Nanobody mutants against an archaeal S-adenosylmethionine decarboxylase proenzyme

The target is the S-adenosylmethionine decarboxylase proenzyme from Candidatus Aenigmatarchaeota archaeon, and the sequence shown may be only one domain of it. Enzymes of this family supply a building block for polyamine synthesis. The binder is a nanobody of 126 residues. All structures and outcomes on this page are computed, with no binding measurement behind any of them. Numbering runs sequentially along each chain and doesn't follow an antibody scheme.

Target sequence: MGKLRNIQIIAEFYGCDPGLISRSDTVKKIINRAIRKSKLTKIRSHYHQFRPSGVTGVVLLAESHITMHSWPEYNYLALDLFSCGDKKKAKIAIEQLTKDFKPLRLKKQIVIRGL

Starting binder sequence: EVQLLESGGGLVQAGDSLRLSCAASGRTDNLNLMGWFRQAPGKEREFVAAINWSVGTTYYADSVKGRFTISRDNAKNTVYLQMNSLKPEDTAIYYCAAALIWDVRKVATLSFYDYWGQGTQVTVSS

The site on the target combines one face of a helix (Lys91, Ile94, Glu95, Thr98, Lys99) with Pro103 in a loop and a strand running from Leu104 to Ile110. It is rich in positive charge, from Lys91, Lys99, Arg105, Lys107 and Lys108, with greasy side chains such as Leu104 and Leu106 set among the charged ones.

The starting design is the first incumbent. In its CDR1, Asp29 forms salt bridges with target Lys87 and Lys91, while the side chains of Asn30 and Asn32 hydrogen-bond to the backbone of target Ile110 and Lys108. In CDR2, Val55 rests against target Thr98 and Lys99. In CDR3, Trp102 and Val104 pair backbone to backbone with target Leu106 and Leu104, and Ile101 and Asp103 lie against target Arg105.

1. The first mutant carries L100D, which swaps a greasy CDR3 side chain for a negatively charged one. It scores level with the incumbent, so the starting design stays in place. Binder Leu100 has no steady contact with the target, and Asp100 manages only a faint touch on target Lys107. The charges are opposite, but the contact is probably too slight to matter.

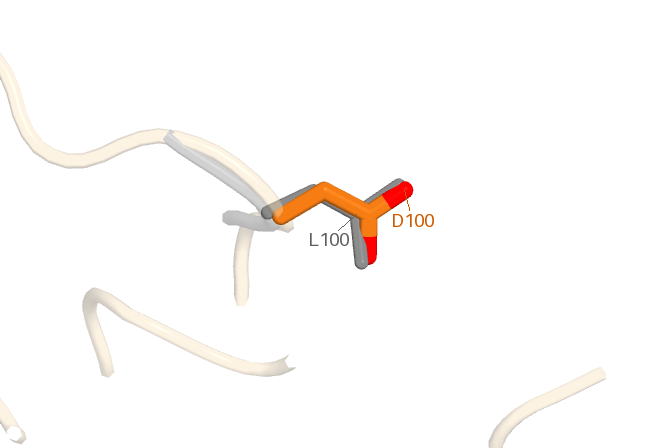
Close-up of L100D, with the old side chain in gray and the new one in orange; no target residue, which would be blue, is close enough to be drawn. Throughout, dashed lines are the polar contacts of just the one model drawn; the description keeps to bonds found in a majority of the models.

2. The next mutant carries S54A in CDR2, trading a small polar side chain for a small nonpolar one. It is superior to the incumbent by the score, a plain gain, and becomes the new incumbent. Ser54 only grazes target Glu95, Leu106 and Lys108; Ala54 grazes Glu95, Thr98 and Leu106. Such light contacts explain little, though losing a hydroxyl group may suit a spot beside greasy Leu106.

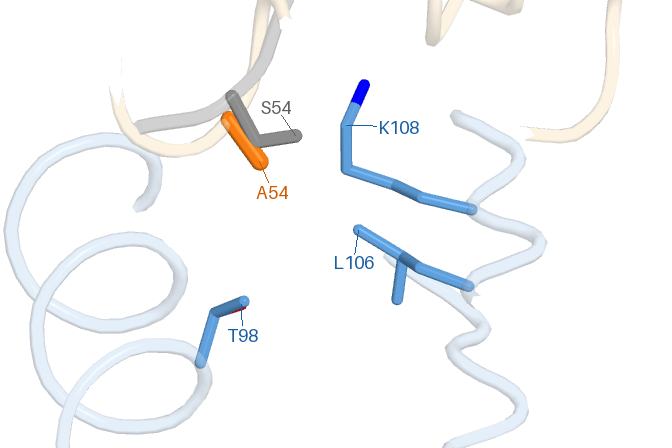
Close-up of S54A, with target Thr98, Leu106 and Lys108.

3. This mutant pairs D29H in CDR1 with I101L in CDR3. The pair is predicted to be highly damaging, and the incumbent stays. In the incumbent, Asp29 forms a salt bridge with target Lys87, its backbone hydrogen-bonds to target Lys108, and it also lies against Ile110. Ile101 rests on target Arg105 and Lys107. The mutant has no reliable predicted placement, so its new contacts can't be read. Histidine lacks the negative charge of aspartate, which probably hurts near lysines, but the two mutations can't be separated here.

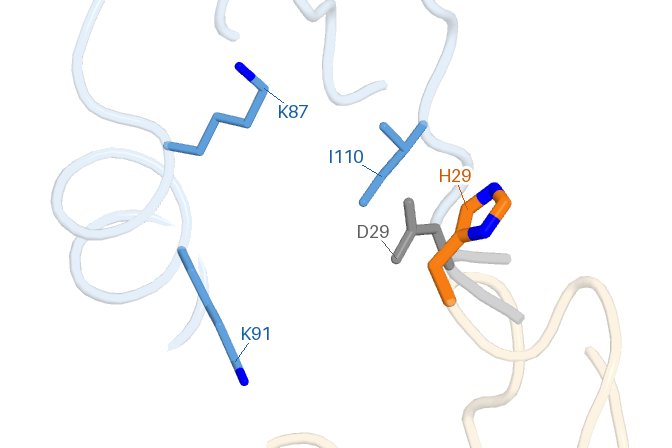
Close-up of D29H, with target Lys87, Lys91 and Ile110.

4. Here N32H in CDR1 is combined with V104Y in CDR3. The calculation strongly disfavors the mutant, and the incumbent is kept. Asn32 normally hydrogen-bonds through its side chain to the backbone of target Lys108 and lies against that residue, while Val104 pairs through its backbone with target Leu104 and covers its side chain. With both changed, the model can't settle on a binding position. Tyrosine is much larger than valine and may not fit against Leu104, but this mutant alone can't say which mutation does the harm.

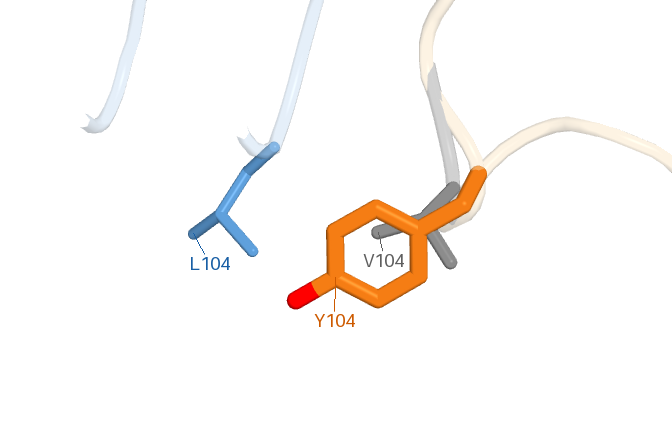
Close-up of V104Y, laid onto the earlier design's pose, with target Leu104.

5. The mutant with V104Y alone keeps Asn32 as it was. It scores far below the incumbent, which remains unchanged. The tyrosine is therefore enough by itself to bring a large predicted loss, and the confident placement against target Leu104 disappears again. Size is the likely problem, since a compact greasy residue gives way to a bulky aromatic one. The effect of N32H on its own remains unknown.

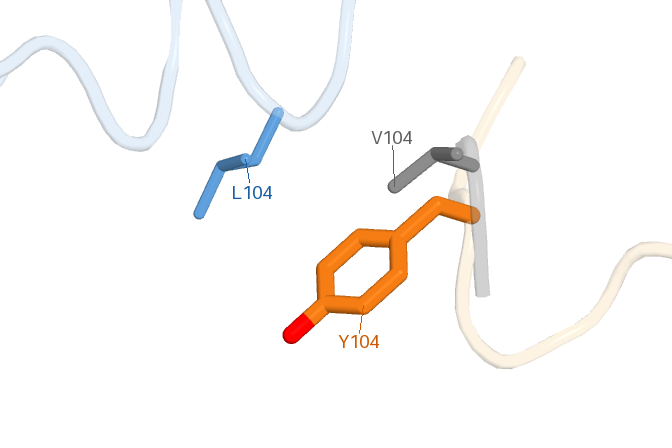
Close-up of V104Y as a single mutation, with target Leu104.

6. A54N puts a larger, polar side chain at the CDR2 position that now holds alanine. The mutation is predicted to be tolerated, with a score about equal to the incumbent's, and Ala54 is retained. Asn54 makes fuller contact than Ala54 does, resting on target Leu106 and Lys108, yet the score doesn't move. A polar amide may gain little from lying against a greasy leucine.

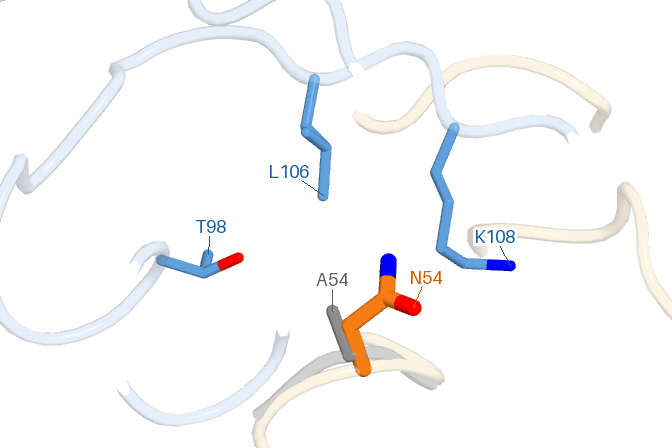
Close-up of A54N, with target Thr98, Leu106 and Lys108.

7. In CDR1, L31F replaces one greasy side chain with a larger, aromatic one. By the score the mutant is neither superior nor inferior, and the incumbent holds. Leu31 lightly touches target Lys108, and so does Phe31. The added ring appears to find no new surface to cover, which fits the lack of change.

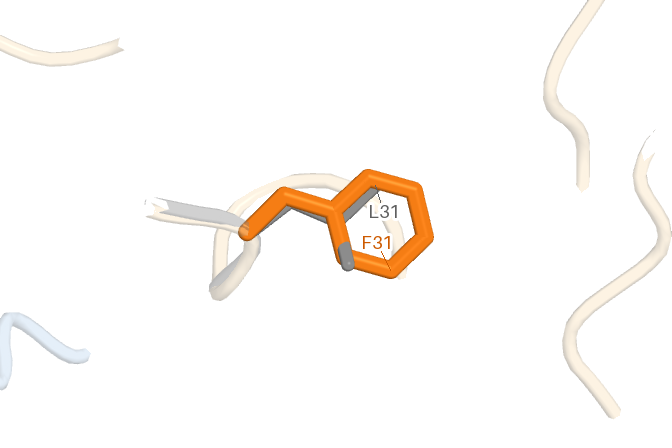
Close-up of L31F; no target residue is close enough to be drawn.

8. I101M exchanges a compact, branched CDR3 side chain for a longer, unbranched one. It is far inferior to the incumbent by the score and isn't carried forward. Ile101 lies against target Arg105 and Lys107, and with methionine the predicted placement is no longer dependable. Both residues are greasy, so the longer shape of methionine is the more likely cause than any change in polarity.

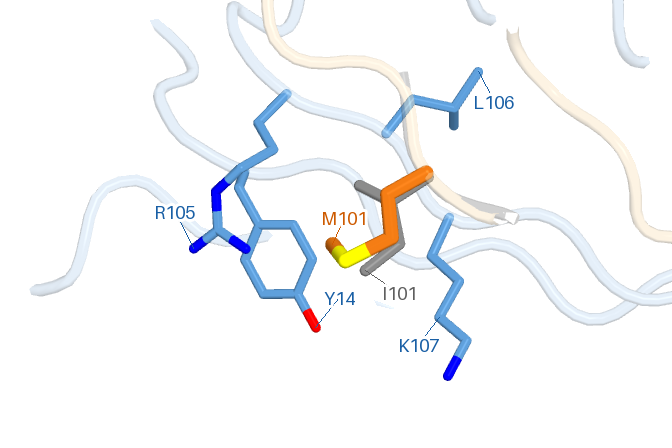
Close-up of I101M, with target Tyr14, Arg105, Leu106 and Lys107.

9. N30M replaces a polar CDR1 side chain with a greasy one. The mutation is predicted to be severely damaging, and Asn30 stays in the incumbent. Asn30 lies against target Gln109, and its side chain hydrogen-bonds to the backbone of target Ile110. Methionine has no amide to replace that bond, which probably accounts for much of the loss; the mutant itself gives no trustworthy pose to check.

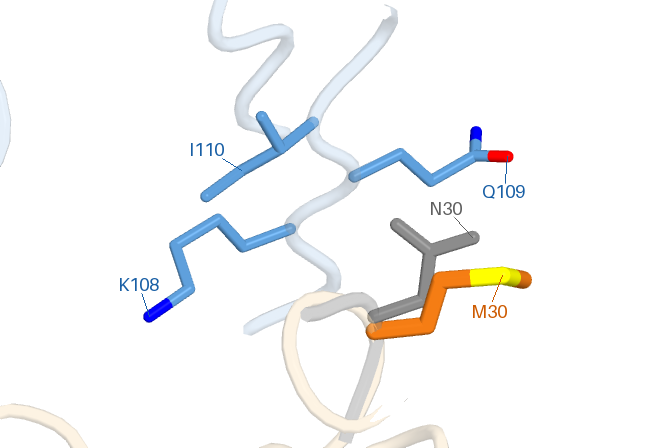
Close-up of N30M, with target Lys108, Gln109 and Ile110.

10. N32L makes a similar exchange two residues along, from a polar amide to a greasy side chain. The calculation disfavors it by a wide margin, leaving the incumbent as it was. The side chain of Asn32 hydrogen-bonds to the backbone of target Lys108, and leucine can't do this. That missing bond is the simplest explanation for the loss of a clear binding position.

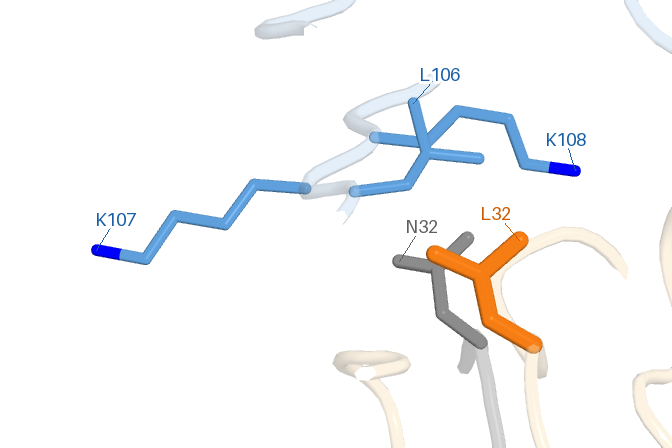
Close-up of N32L, with target Leu106, Lys107 and Lys108.

11. Two mutations come together here: N30D in CDR1 and D103R in CDR3. The mutant scores far below the incumbent and is set aside. Asn30 holds the backbone of target Ile110, while Asp103 lies against target Arg105. Replacing Asp103 with arginine sets positive charge facing positive charge, which is likely to be unfavorable. No pose is firm enough to test this, and the share of the loss due to N30D is unknown.

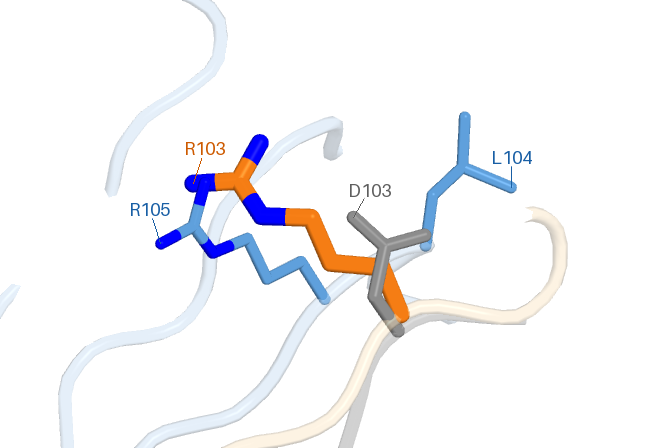
Close-up of D103R, laid onto the earlier design's pose, with target Leu104 and Arg105.

12. D103A tests the CDR3 aspartate alone, cutting it back to a small, uncharged side chain. It is predicted to be heavily damaging, so Asp103 remains. The model loses its confident placement even though no like charge is introduced. Taking away the negative charge beside target Arg105 is the probable reason, and this single mutation shows that changing Asp103 can be costly by itself.

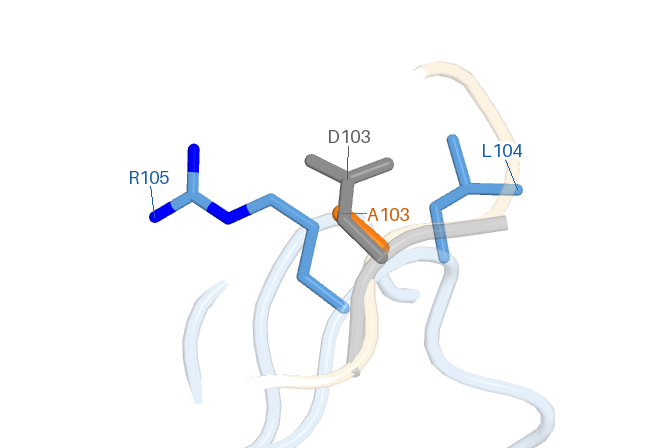
Close-up of D103A, with target Leu104 and Arg105.

13. This mutant joins L31R in CDR1 to D103Y in CDR3. It is far inferior by the score, and neither mutation is kept. Tyr103, like Ala103, lacks the negative charge that faces target Arg105, while Arg31 brings positive charge toward target Lys108. Either could contribute to the loss. The mutant doesn't divide the blame, and its binding position is too uncertain to help.

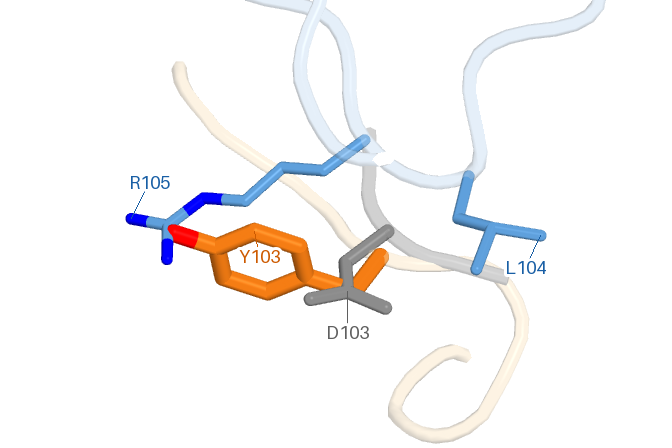
Close-up of D103Y, laid onto the earlier design's pose, with target Leu104 and Arg105.

14. N30Q and N32Y change both CDR1 asparagines at once. The calculation finds the pair much worse than the incumbent, which stands. Glutamine keeps the amide but is longer, and tyrosine is polar at its tip but far bulkier. Polarity alone therefore seems not to be enough to preserve the two side-chain bonds to the target backbone, with size a likely obstacle. Which mutation matters more can't be told.

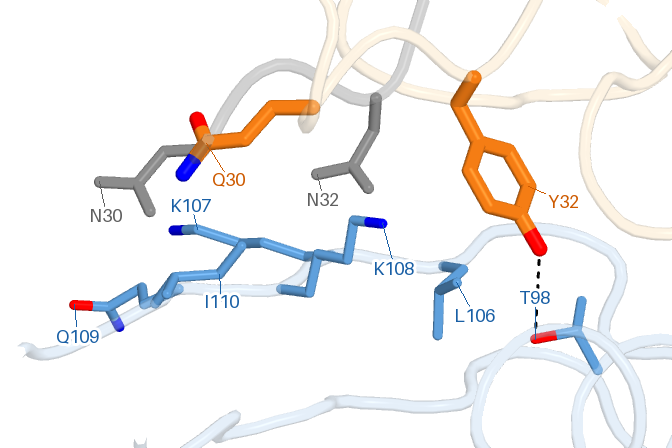
Close-up of N30Q and N32Y, with target Thr98, Leu106, Lys107, Lys108, Gln109 and Ile110.

15. A54V in CDR2 is paired with I101V in CDR3. The pair is predicted to be highly advantageous, and the mutant becomes the incumbent. Val54 rests on target Ile94 and Leu106, where Ala54 made only light contact, while Val101 keeps the contacts of Ile101 with target Arg105 and Lys107. The backbone of binder Leu31 also gains a hydrogen bond to target Lys108. The extra greasy contact at position 54 may help, but neither mutation is tested alone, so the gain belongs to the pair.

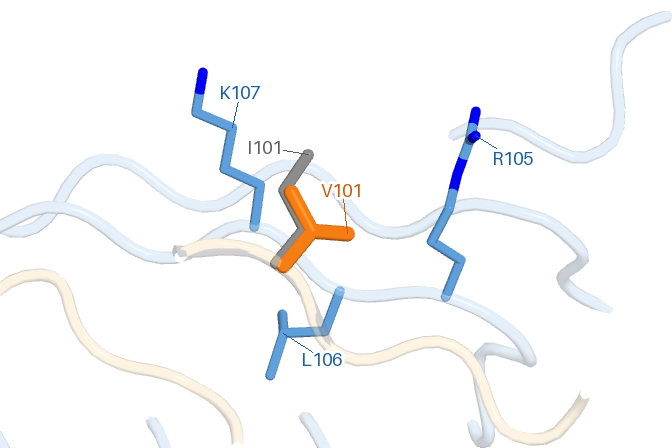
Close-up of I101V, with target Arg105, Leu106 and Lys107.

The best design overall is this last mutant, which differs from the starting design by S54V and I101V and scores far above it. Its predicted interface is confident.

Final binder sequence: EVQLLESGGGLVQAGDSLRLSCAASGRTDNLNLMGWFRQAPGKEREFVAAINWVVGTTYYADSVKGRFTISRDNAKNTVYLQMNSLKPEDTAIYYCAAALVWDVRKVATLSFYDYWGQGTQVTVSS

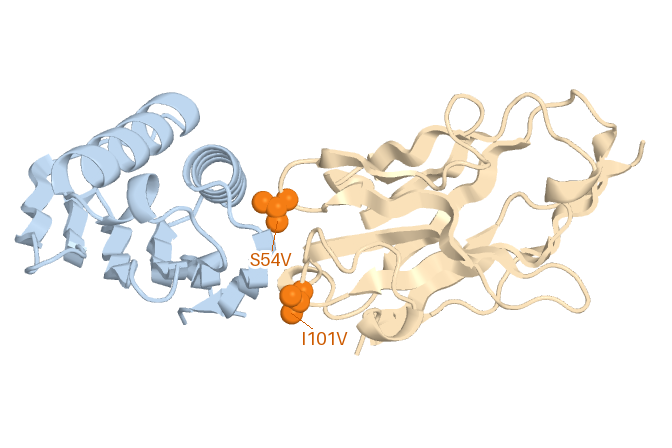
The whole final complex, with the target in pale blue, the binder in pale orange, and the side chains that differ from the start as orange spheres.

Taken together, the predictions favor a binder that meets the target strand with CDR3 and CDR1 and leans on the helix with CDR2. Positions 30 and 32 favor asparagine: a greasy replacement at either is heavily penalized, and the other changes there also fail, though only in combination. Position 103 favors aspartate facing target Arg105. Alanine fails there alone, and arginine and tyrosine fail alongside other mutations.

Position 104 favors a compact greasy residue against target Leu104, and tyrosine is best avoided. Position 101 favors a compact, branched one: methionine fails alone, leucine fails beside D29H, and valine appears in the best design. Position 54 tolerates alanine or asparagine, and valine looks promising against target Ile94 and Leu106, although its own contribution is unproven. Asp29 suits the nearby lysines, but its only replacement was tested together with I101L. Trp102 and Val55 keep their contacts throughout the accepted designs and are never varied, so their importance is presumed.

Positions 31 and 100 are more forgiving. Phenylalanine at 31 and aspartate at 100 change little, while arginine at 31 is seen only in a failing pair. The main things to avoid are lost side-chain hydrogen bonds in CDR1, lost negative charge at 103, and bulky or elongated side chains where CDR3 meets the strand.